Student: A methionine sits in a loop of this acylphosphatase from the Parcubacteria group, with hydrophobic neighbours on one side and a charged helix on the other. What does a 67-residue minibinder need to fit there?

Target sequence: MKKEFRATVRGRVQLVMYRDFAARTARRLGVSGTVRNLPDGSVEIVAQGAPSALAAYLERLRRGPLLSKVEHVDAQWQEPTEALRDFEIVYA

Starting binder: MSKEEKALELIRIQGKLLILAFLHRYMEEAKENESGKVSEKELAEMQRSFKSDLKQLVEEVLKILSQ

Backbone model:
Amino acid sequence: MKKEFRATVRGRVQLVMYRDFAARTARRLGVSGTVRNLPDGSVEIVAQGAPSALAAYLERLRRGPLLSKVEHVDAQWQEPTEALRDFEIVYA
Amino acid sequence: MSKEEKALELIRIQGKLLILAFLHRYMEEAKENESGKVSEKELAEMQRSFKSDLKQLVEEVLKILSQ
């Protein structure tokens, strides 16, 4: 059964290709959803997938890509609203 | 904004631009050296993300110059 989380990633996480890292990682793990930069400097991720895939995905998000510094990941688990087929980067 | 404050903010933005340029070059070289092919979708996303980040930096400069 698919699960969903919404996460806010804080730290030095914009302008370090974080969105691209999040999308590649999600696709490798079979996770669907979206990633976007927020105006406050954080990155928001909505992720859907199998519980084990989502746990692995969260661990990767906490590490981040080269030259990022992930200081905090606030993940809130929730019921999936719509089934998502792909993972997309949302540009403001 | 004082002249000193503007100068400091512009130096900060220069640093962000240098990091972004380095990462763009590093990612291009890493993909070539890993023998993997970048999918068309991934390449397009990298280019769009780079443009999105440059726009954000330009908007920061314009904001500083308006103060």
């Amino acid at each position: 059964m698919k699960k969903e989380f919404r996460a806010t990633v804080r730290g030095r996480v914009q302008l370090v290709m974080y969105r691209d890292f999040a999308a590649r990682t999600a696709r490798r793990l079979g996770v669907s959803g979206t990633v976007r930069n927020l105006p406050d400097g954080s990155v928001e991720i909505v992720a859907q997938g199998a519980p084990s895939a989502l746990a692995a995905y969260l661990e990767r998000l906490r590490r981040g890509p080269l030259l990022s510094k992930v200081e905090h990941v606030d993940a809130q688990w929730q019921e999936p609203t719509e089934a998502l087929r792909d993972f997309e980067i949302v540009y403001a | 904004m004082s002249k000193e404050e503007k100068a400091l903010e512009l130096i900060r933005i220069q640093g962000k631009l240098l990091i972004l340029a380095f990462l763009h070059r590093y990612m291009e070289e890493a993909k070539e050296n890993e023998s993997g092919k970048v999918s068309e979708k991934e390449l397009a996303e990298m280019q769009r993300s780079f443009k999105s980040d440059l726009k954000q930096l330009v908007e920061e400069v314009l904001k500083i110059l308006s103060q």

Tutor: That is the target's M17. Binder helix 1 begins against target L15, V16, L66 and L67, while helix 2 reaches M17, R19, D20, R27 and Y91. All structures and binding effects here are computed predictions, not measurements.

Student: What does K16M/L23M/Q56F do to the binder?

Tutor: Predicted affinity decreases sharply, and no reliable pose emerges. Originally, K16 rests on target L15, L23 meets target V16 and L67, and Q56 hydrogen-bonds to target Q14. Phenylalanine cannot make that bond, which may contribute.

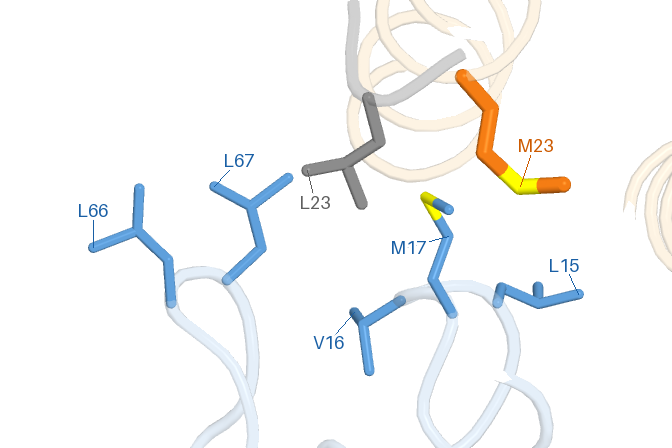
L23M near target V16 and L67, with the old side chain gray, the new one orange and target residues blue. Each close-up shows one of several predicted models, with close polar atoms joined by dashes; a bond that most other predictions lack is treated as absent in the text.

Student: And I19D/E34P/S49T?

Tutor: This mutant greatly underperforms the start in silico, with no settled placement. Aspartate puts a charge where I19 grazes the target's hydrophobic L15 and L67. Proline may constrain the binder's loop, and threonine replaces a serine bonded to target D20 and Y91. Their effects cannot be separated.

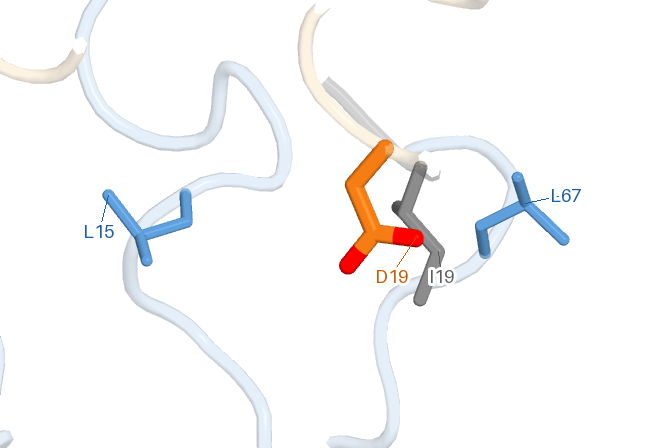
I19D laid onto the earlier pose, beside target L15 and L67.

Student: How about K41Y/S49V/D53W?

Tutor: It is predicted to diminish binding severely, and its pose is uncertain. The new side chains cannot reproduce K41's salt bridge to target E88, S49's hydrogen bonds, or D53's salt bridge to target R19. Those polar partners may be left unsatisfied.

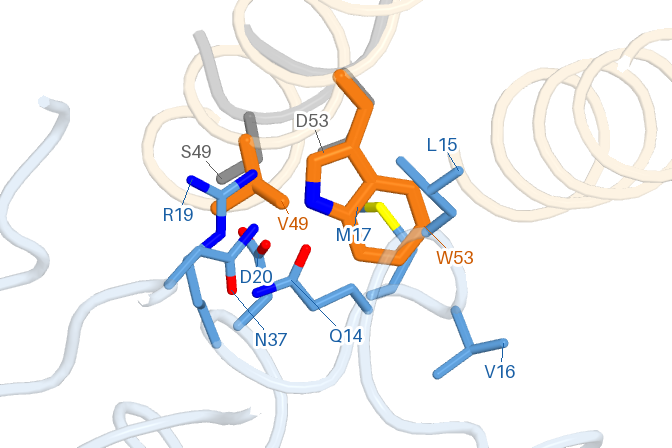
S49V/D53W overlaid on the earlier pose, with target L15, R19 and D20.

Student: What happens with E42Q/E45K/R48Y?

Tutor: The modelled interface deteriorates badly, leaving no dependable pose. E42 only brushes target R24, but E45 pairs with target R27, and R48 lies against target Y91. Lysine at 45 plausibly turns an attraction into repulsion.

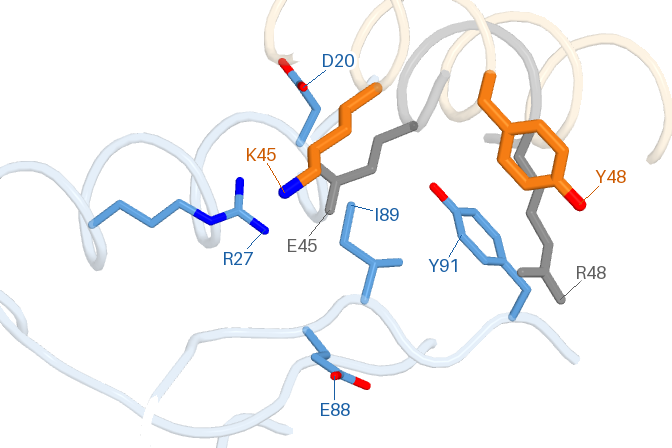
E45K/R48Y with target R27, E88 and Y91.

Student: And Y26F/E45V/Q56I?

Tutor: This is expected to reduce affinity greatly, and the binder cannot be placed with confidence. Y26, which touches target L66, loses its hydroxyl. Valine cannot form the salt bridge to target R27, nor isoleucine the hydrogen bond to target Q14, so lost polar pairing is a possible cause.

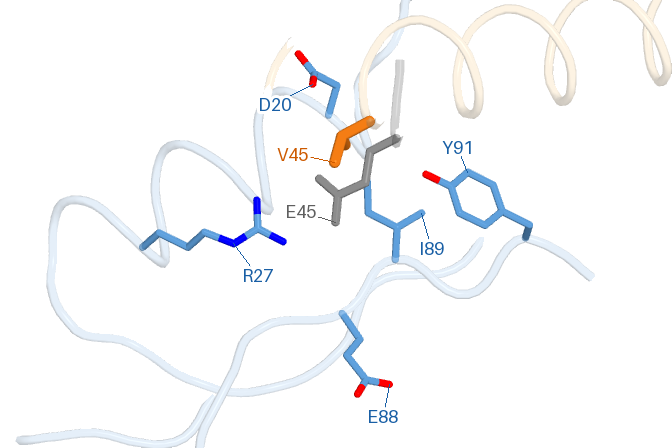
E45V among target R27, E88, I89 and Y91.

Student: What about E9L/L23K/S49V?

Tutor: Predicted affinity decreases steeply, with the pose unresolved. E9 has no lasting target contact. The likelier costs are a charged lysine where L23 meets target V16 and L67, and the missing hydroxyl at binder position 49.

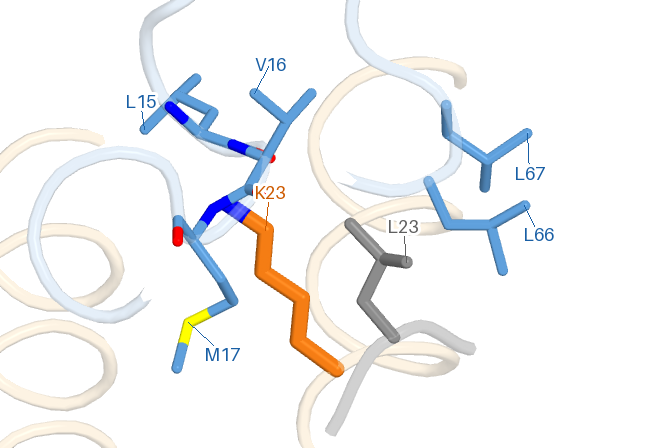
L23K placed on the earlier pose, near target V16 and L67.

Student: How does L8I/R25N/L57Y fare?

Tutor: It outperforms the start in silico and becomes the working design. R25 has no stable partner, whereas N25 hydrogen-bonds to the target's M17 backbone and D20 and leans on its R24. A short, neutral amide may fit beside that arginine better than another long positive side chain. Position 8 stays out of contact, and Y57 meets target L15 as leucine does.

The pose also shifts. Binder Q14 now bonds to the backbone of target L15, while binder L18 and A21 meet target M17 and V16 respectively. Binder K16, F22 and L23 let go of target L15, L67 and V16, in that order. N25 is an attractive explanation, but it is not tested alone.

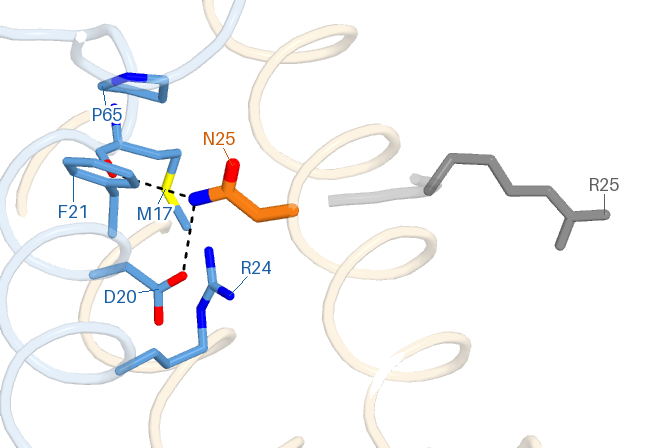
R25N with target M17, D20 and R24, the old binder laid onto the new pose.

Student: From there, what does K16E/R48K/S49T do?

Tutor: It is predicted to boost binding, and all three changes carry forward. In the shifted pose, S49 has just a backbone hydrogen bond with target Y91. T49 bonds to Y91 and also nestles against it and target M17 and D20, so its extra methyl may fill space. K48 keeps the Y91 contact, and position 16 touches nothing steadily, before or after. Elsewhere, binder A21 gains target L67, and binder E45 meets target I89 while nearing the like-charged D20.

S49T also belongs to an earlier losing mutant, so a group's result is no verdict on each member.

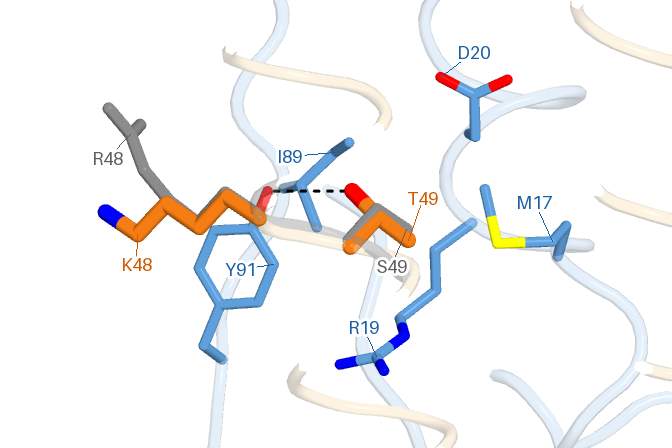
S49T/R48K beside target M17, D20 and Y91.

Student: And H24N/K31E/Y57L?

Tutor: Predicted affinity increases, making this the working design. N24 touches target L66 as histidine does, the restored L57 stays on target L15, and position 31 remains off the interface. The contacts don't explain the gain.

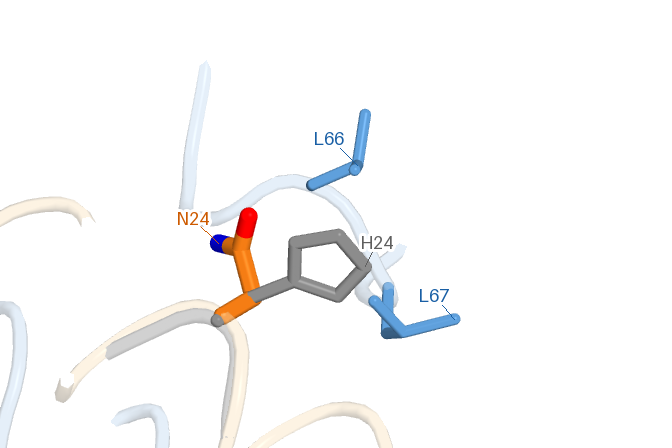
H24N next to target L66 and L67.

Student: What comes of L18M/F50I/D53W?

Tutor: It underperforms the working design in silico by a wide margin, with no trustworthy pose. L18 and F50 both lie against target M17, while D53 bonds to that residue's backbone and pairs with target R19. Reshaping the packing while swapping the carboxylate for a bulky ring probably disrupts this cluster.

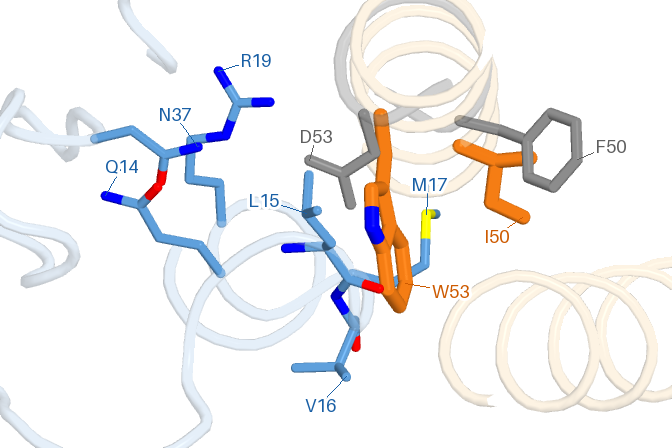
D53W/F50I superimposed on the earlier pose, with target L15, M17 and R19.

Student: And F50L/Q56L/L57H?

Tutor: The modelled interface deteriorates greatly. L50 still reaches target M17. L56 keeps target L15 but gives up glutamine's hydrogen bonds to target Q14 and N37, and H57 hardly reaches L15. Binder L20 also loses target L67. Both fewer polar bonds and thinner hydrophobic cover may matter.

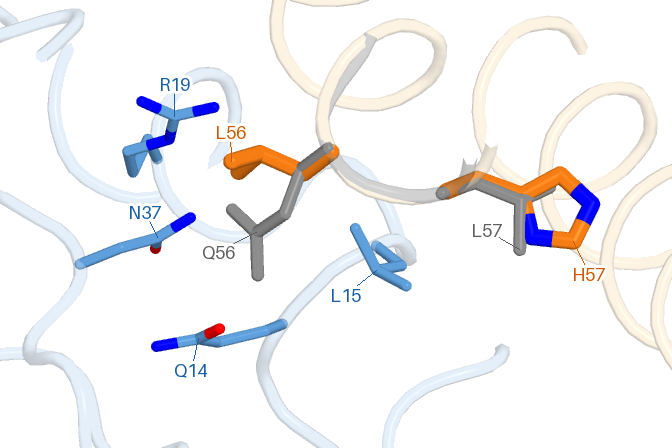
Q56L/L57H near target Q14, L15 and N37.

Student: What about I19S/F50Y/L57Y?

Tutor: This mutant is expected to reduce affinity. Position 19 stays out of contact, and the tyrosines retain target M17 and L15. The losses lie elsewhere: binder Q14, L17 and A21 stop packing against target L15, R12 and L67 respectively. Perhaps the larger side chains nudge helix 1.

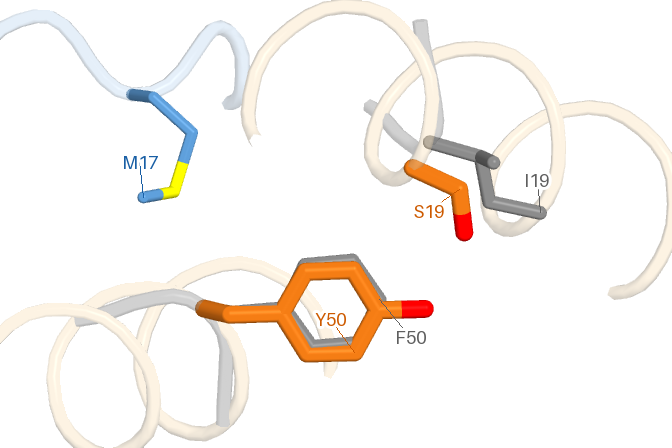
F50Y/I19S with target M17.

Student: How does K48F/T49H/Q56L do?

Tutor: Predicted affinity decreases. F48 still lies on target Y91, and H49 still bonds to it, but histidine trades threonine's contact with target M17 for I89. L56 again lacks the bonds to target Q14 and N37. Either loss could be responsible.

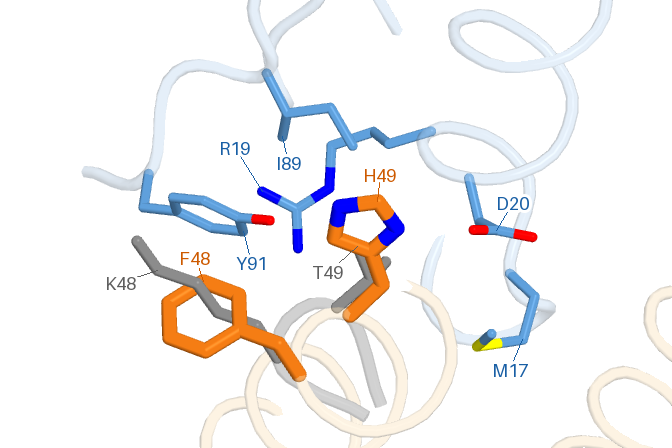
T49H/K48F among target M17, D20, I89 and Y91.

Student: And E29V/E32I/M46Y?

Tutor: It is predicted to diminish binding strongly. E29 forms salt bridges with target R24 and R28, and E32 with R28. V29 merely rests on R24, and I32 scarcely reaches R28. Tyrosine moves position 46 from target R24 to M17, and binder L20 loses target L67. Hydrophobic contact seems a poor substitute for charge pairing with these arginines.

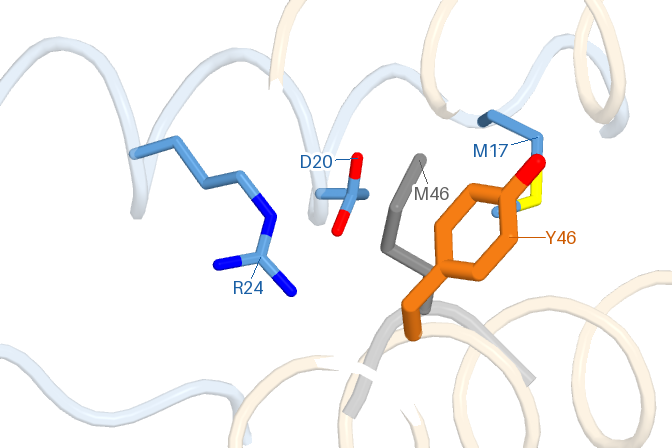
M46Y near target M17, D20 and R24.

Student: What does Q14I/T49P/L57M give?

Tutor: It underperforms in silico. Binder position 14 loses its hold on target L15, backbone bond included, and M57 only grazes that leucine. P49 meets target D20 and I89 but loses M17 and the bond to Y91, and proline may also distort helix 2. Binder L17, L20 and K48 lose their packing as well.

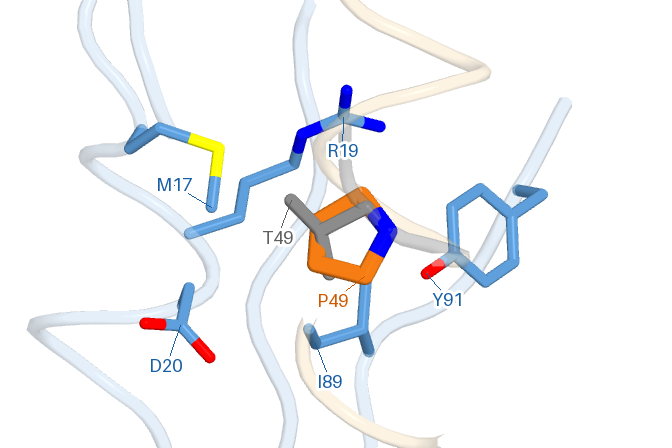
T49P with target M17, D20, I89 and Y91.

Student: And E42D/M46E/L57Y?

Tutor: Predicted affinity decreases sharply. Position 42 has no steady partner either way, and Y57 keeps target L15. M46 rests against target R24, but E46 ends up beside target D20. Repulsion between the carboxylates is a likely cost.

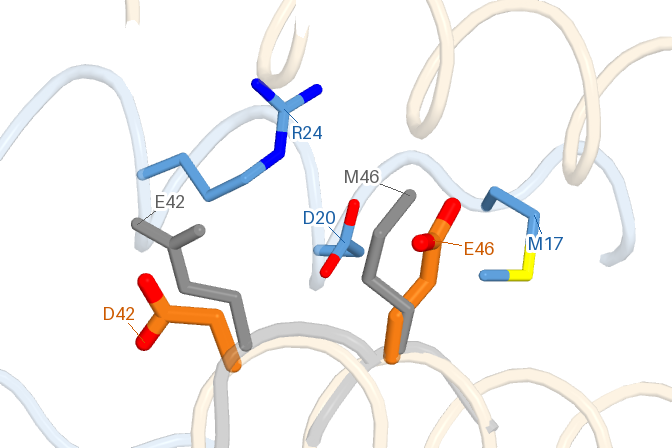
M46E/E42D with target D20 and R24.

Student: What happens with Q14I/N25Y/D53I?

Tutor: The modelled interface deteriorates severely, and no convincing pose remains. Each replaced residue hydrogen-bonds to the target loop's backbone: binder Q14 at target L15, and binder N25 and D53 at target M17. Isoleucine's side chain cannot do that, and tyrosine is probably too large for asparagine's place.

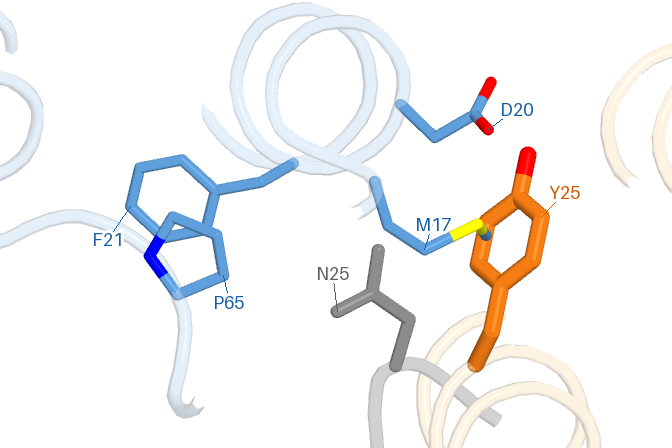
N25Y beside target M17, D20, F21 and P65.

Student: How about E32D/K48R/D53T?

Tutor: It is expected to reduce affinity. D32 keeps the salt bridge to target R28 and adds a backbone hydrogen bond, while R48 stays on target Y91. T53 retains target L15 but loses the M17 backbone bond and R19 salt bridge, making it the likeliest cause. Binder L17, L20 and F22 also lose their packing.

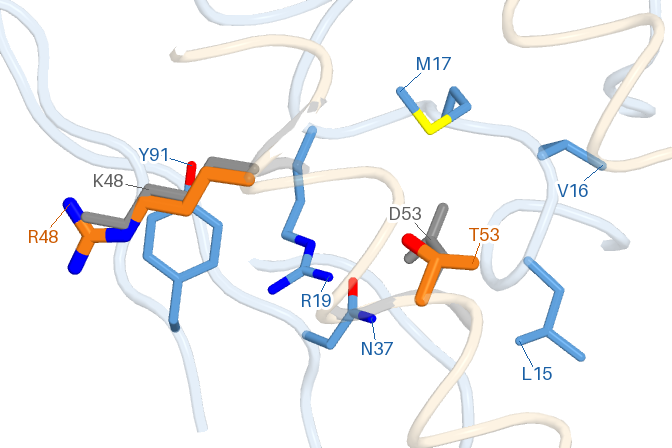
D53T/K48R near target L15, M17, R19 and Y91.

Student: Which design comes out best overall?

Tutor: The working design carrying L8I/K16E/H24N/R25N/K31E/R48K/S49T, with position 57 back to leucine. It far outperforms the start in silico, and its interface is predicted with confidence.

Final sequence: MSKEEKAIELIRIQGELLILAFLNNYMEEAEENESGKVSEKELAEMQKTFKSDLKQLVEEVLKILSQ

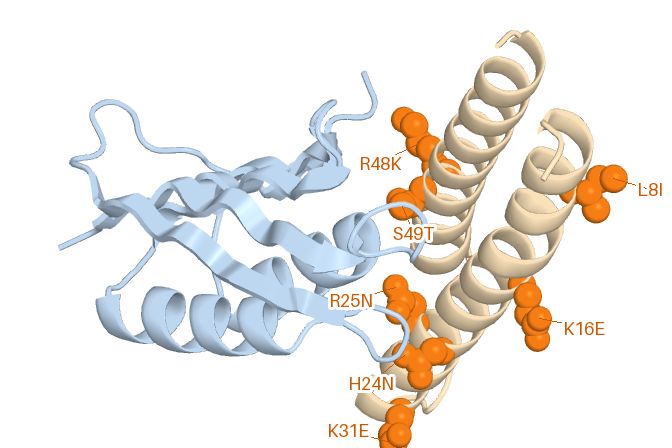
The whole final complex, with the target pale blue, the binder pale orange and side chains that differ from the start as orange spheres.

Student: So what does this target want from a binder?

Tutor: The changes come in groups, so individual roles are inferences. The predictions favor hydrophobic cover over the target's loops: binder L18, A21, F22 and F50 around target M17, L57 on target L15, and L20 and A21 on target L67.

Within that cover, they favor well-placed polar groups. Binder Q14, N25 and D53 hold the target loop's backbone, with N25 also engaging target D20 and D53 pairing with target R19. A small hydroxyl-bearing residue, T49, fits between target M17 and Y91, and the amide of Q56 reaches target Q14 and N37. Along the target's helix, acidic binder residues at 29, 32 and 45 complement R24, R28 and R27.

The predictions disfavor mutants that swap these polar partners for hydrophobic ones, put an acid at binder position 46 beside target D20, place proline or histidine at 49, or loosen the packing on target L15.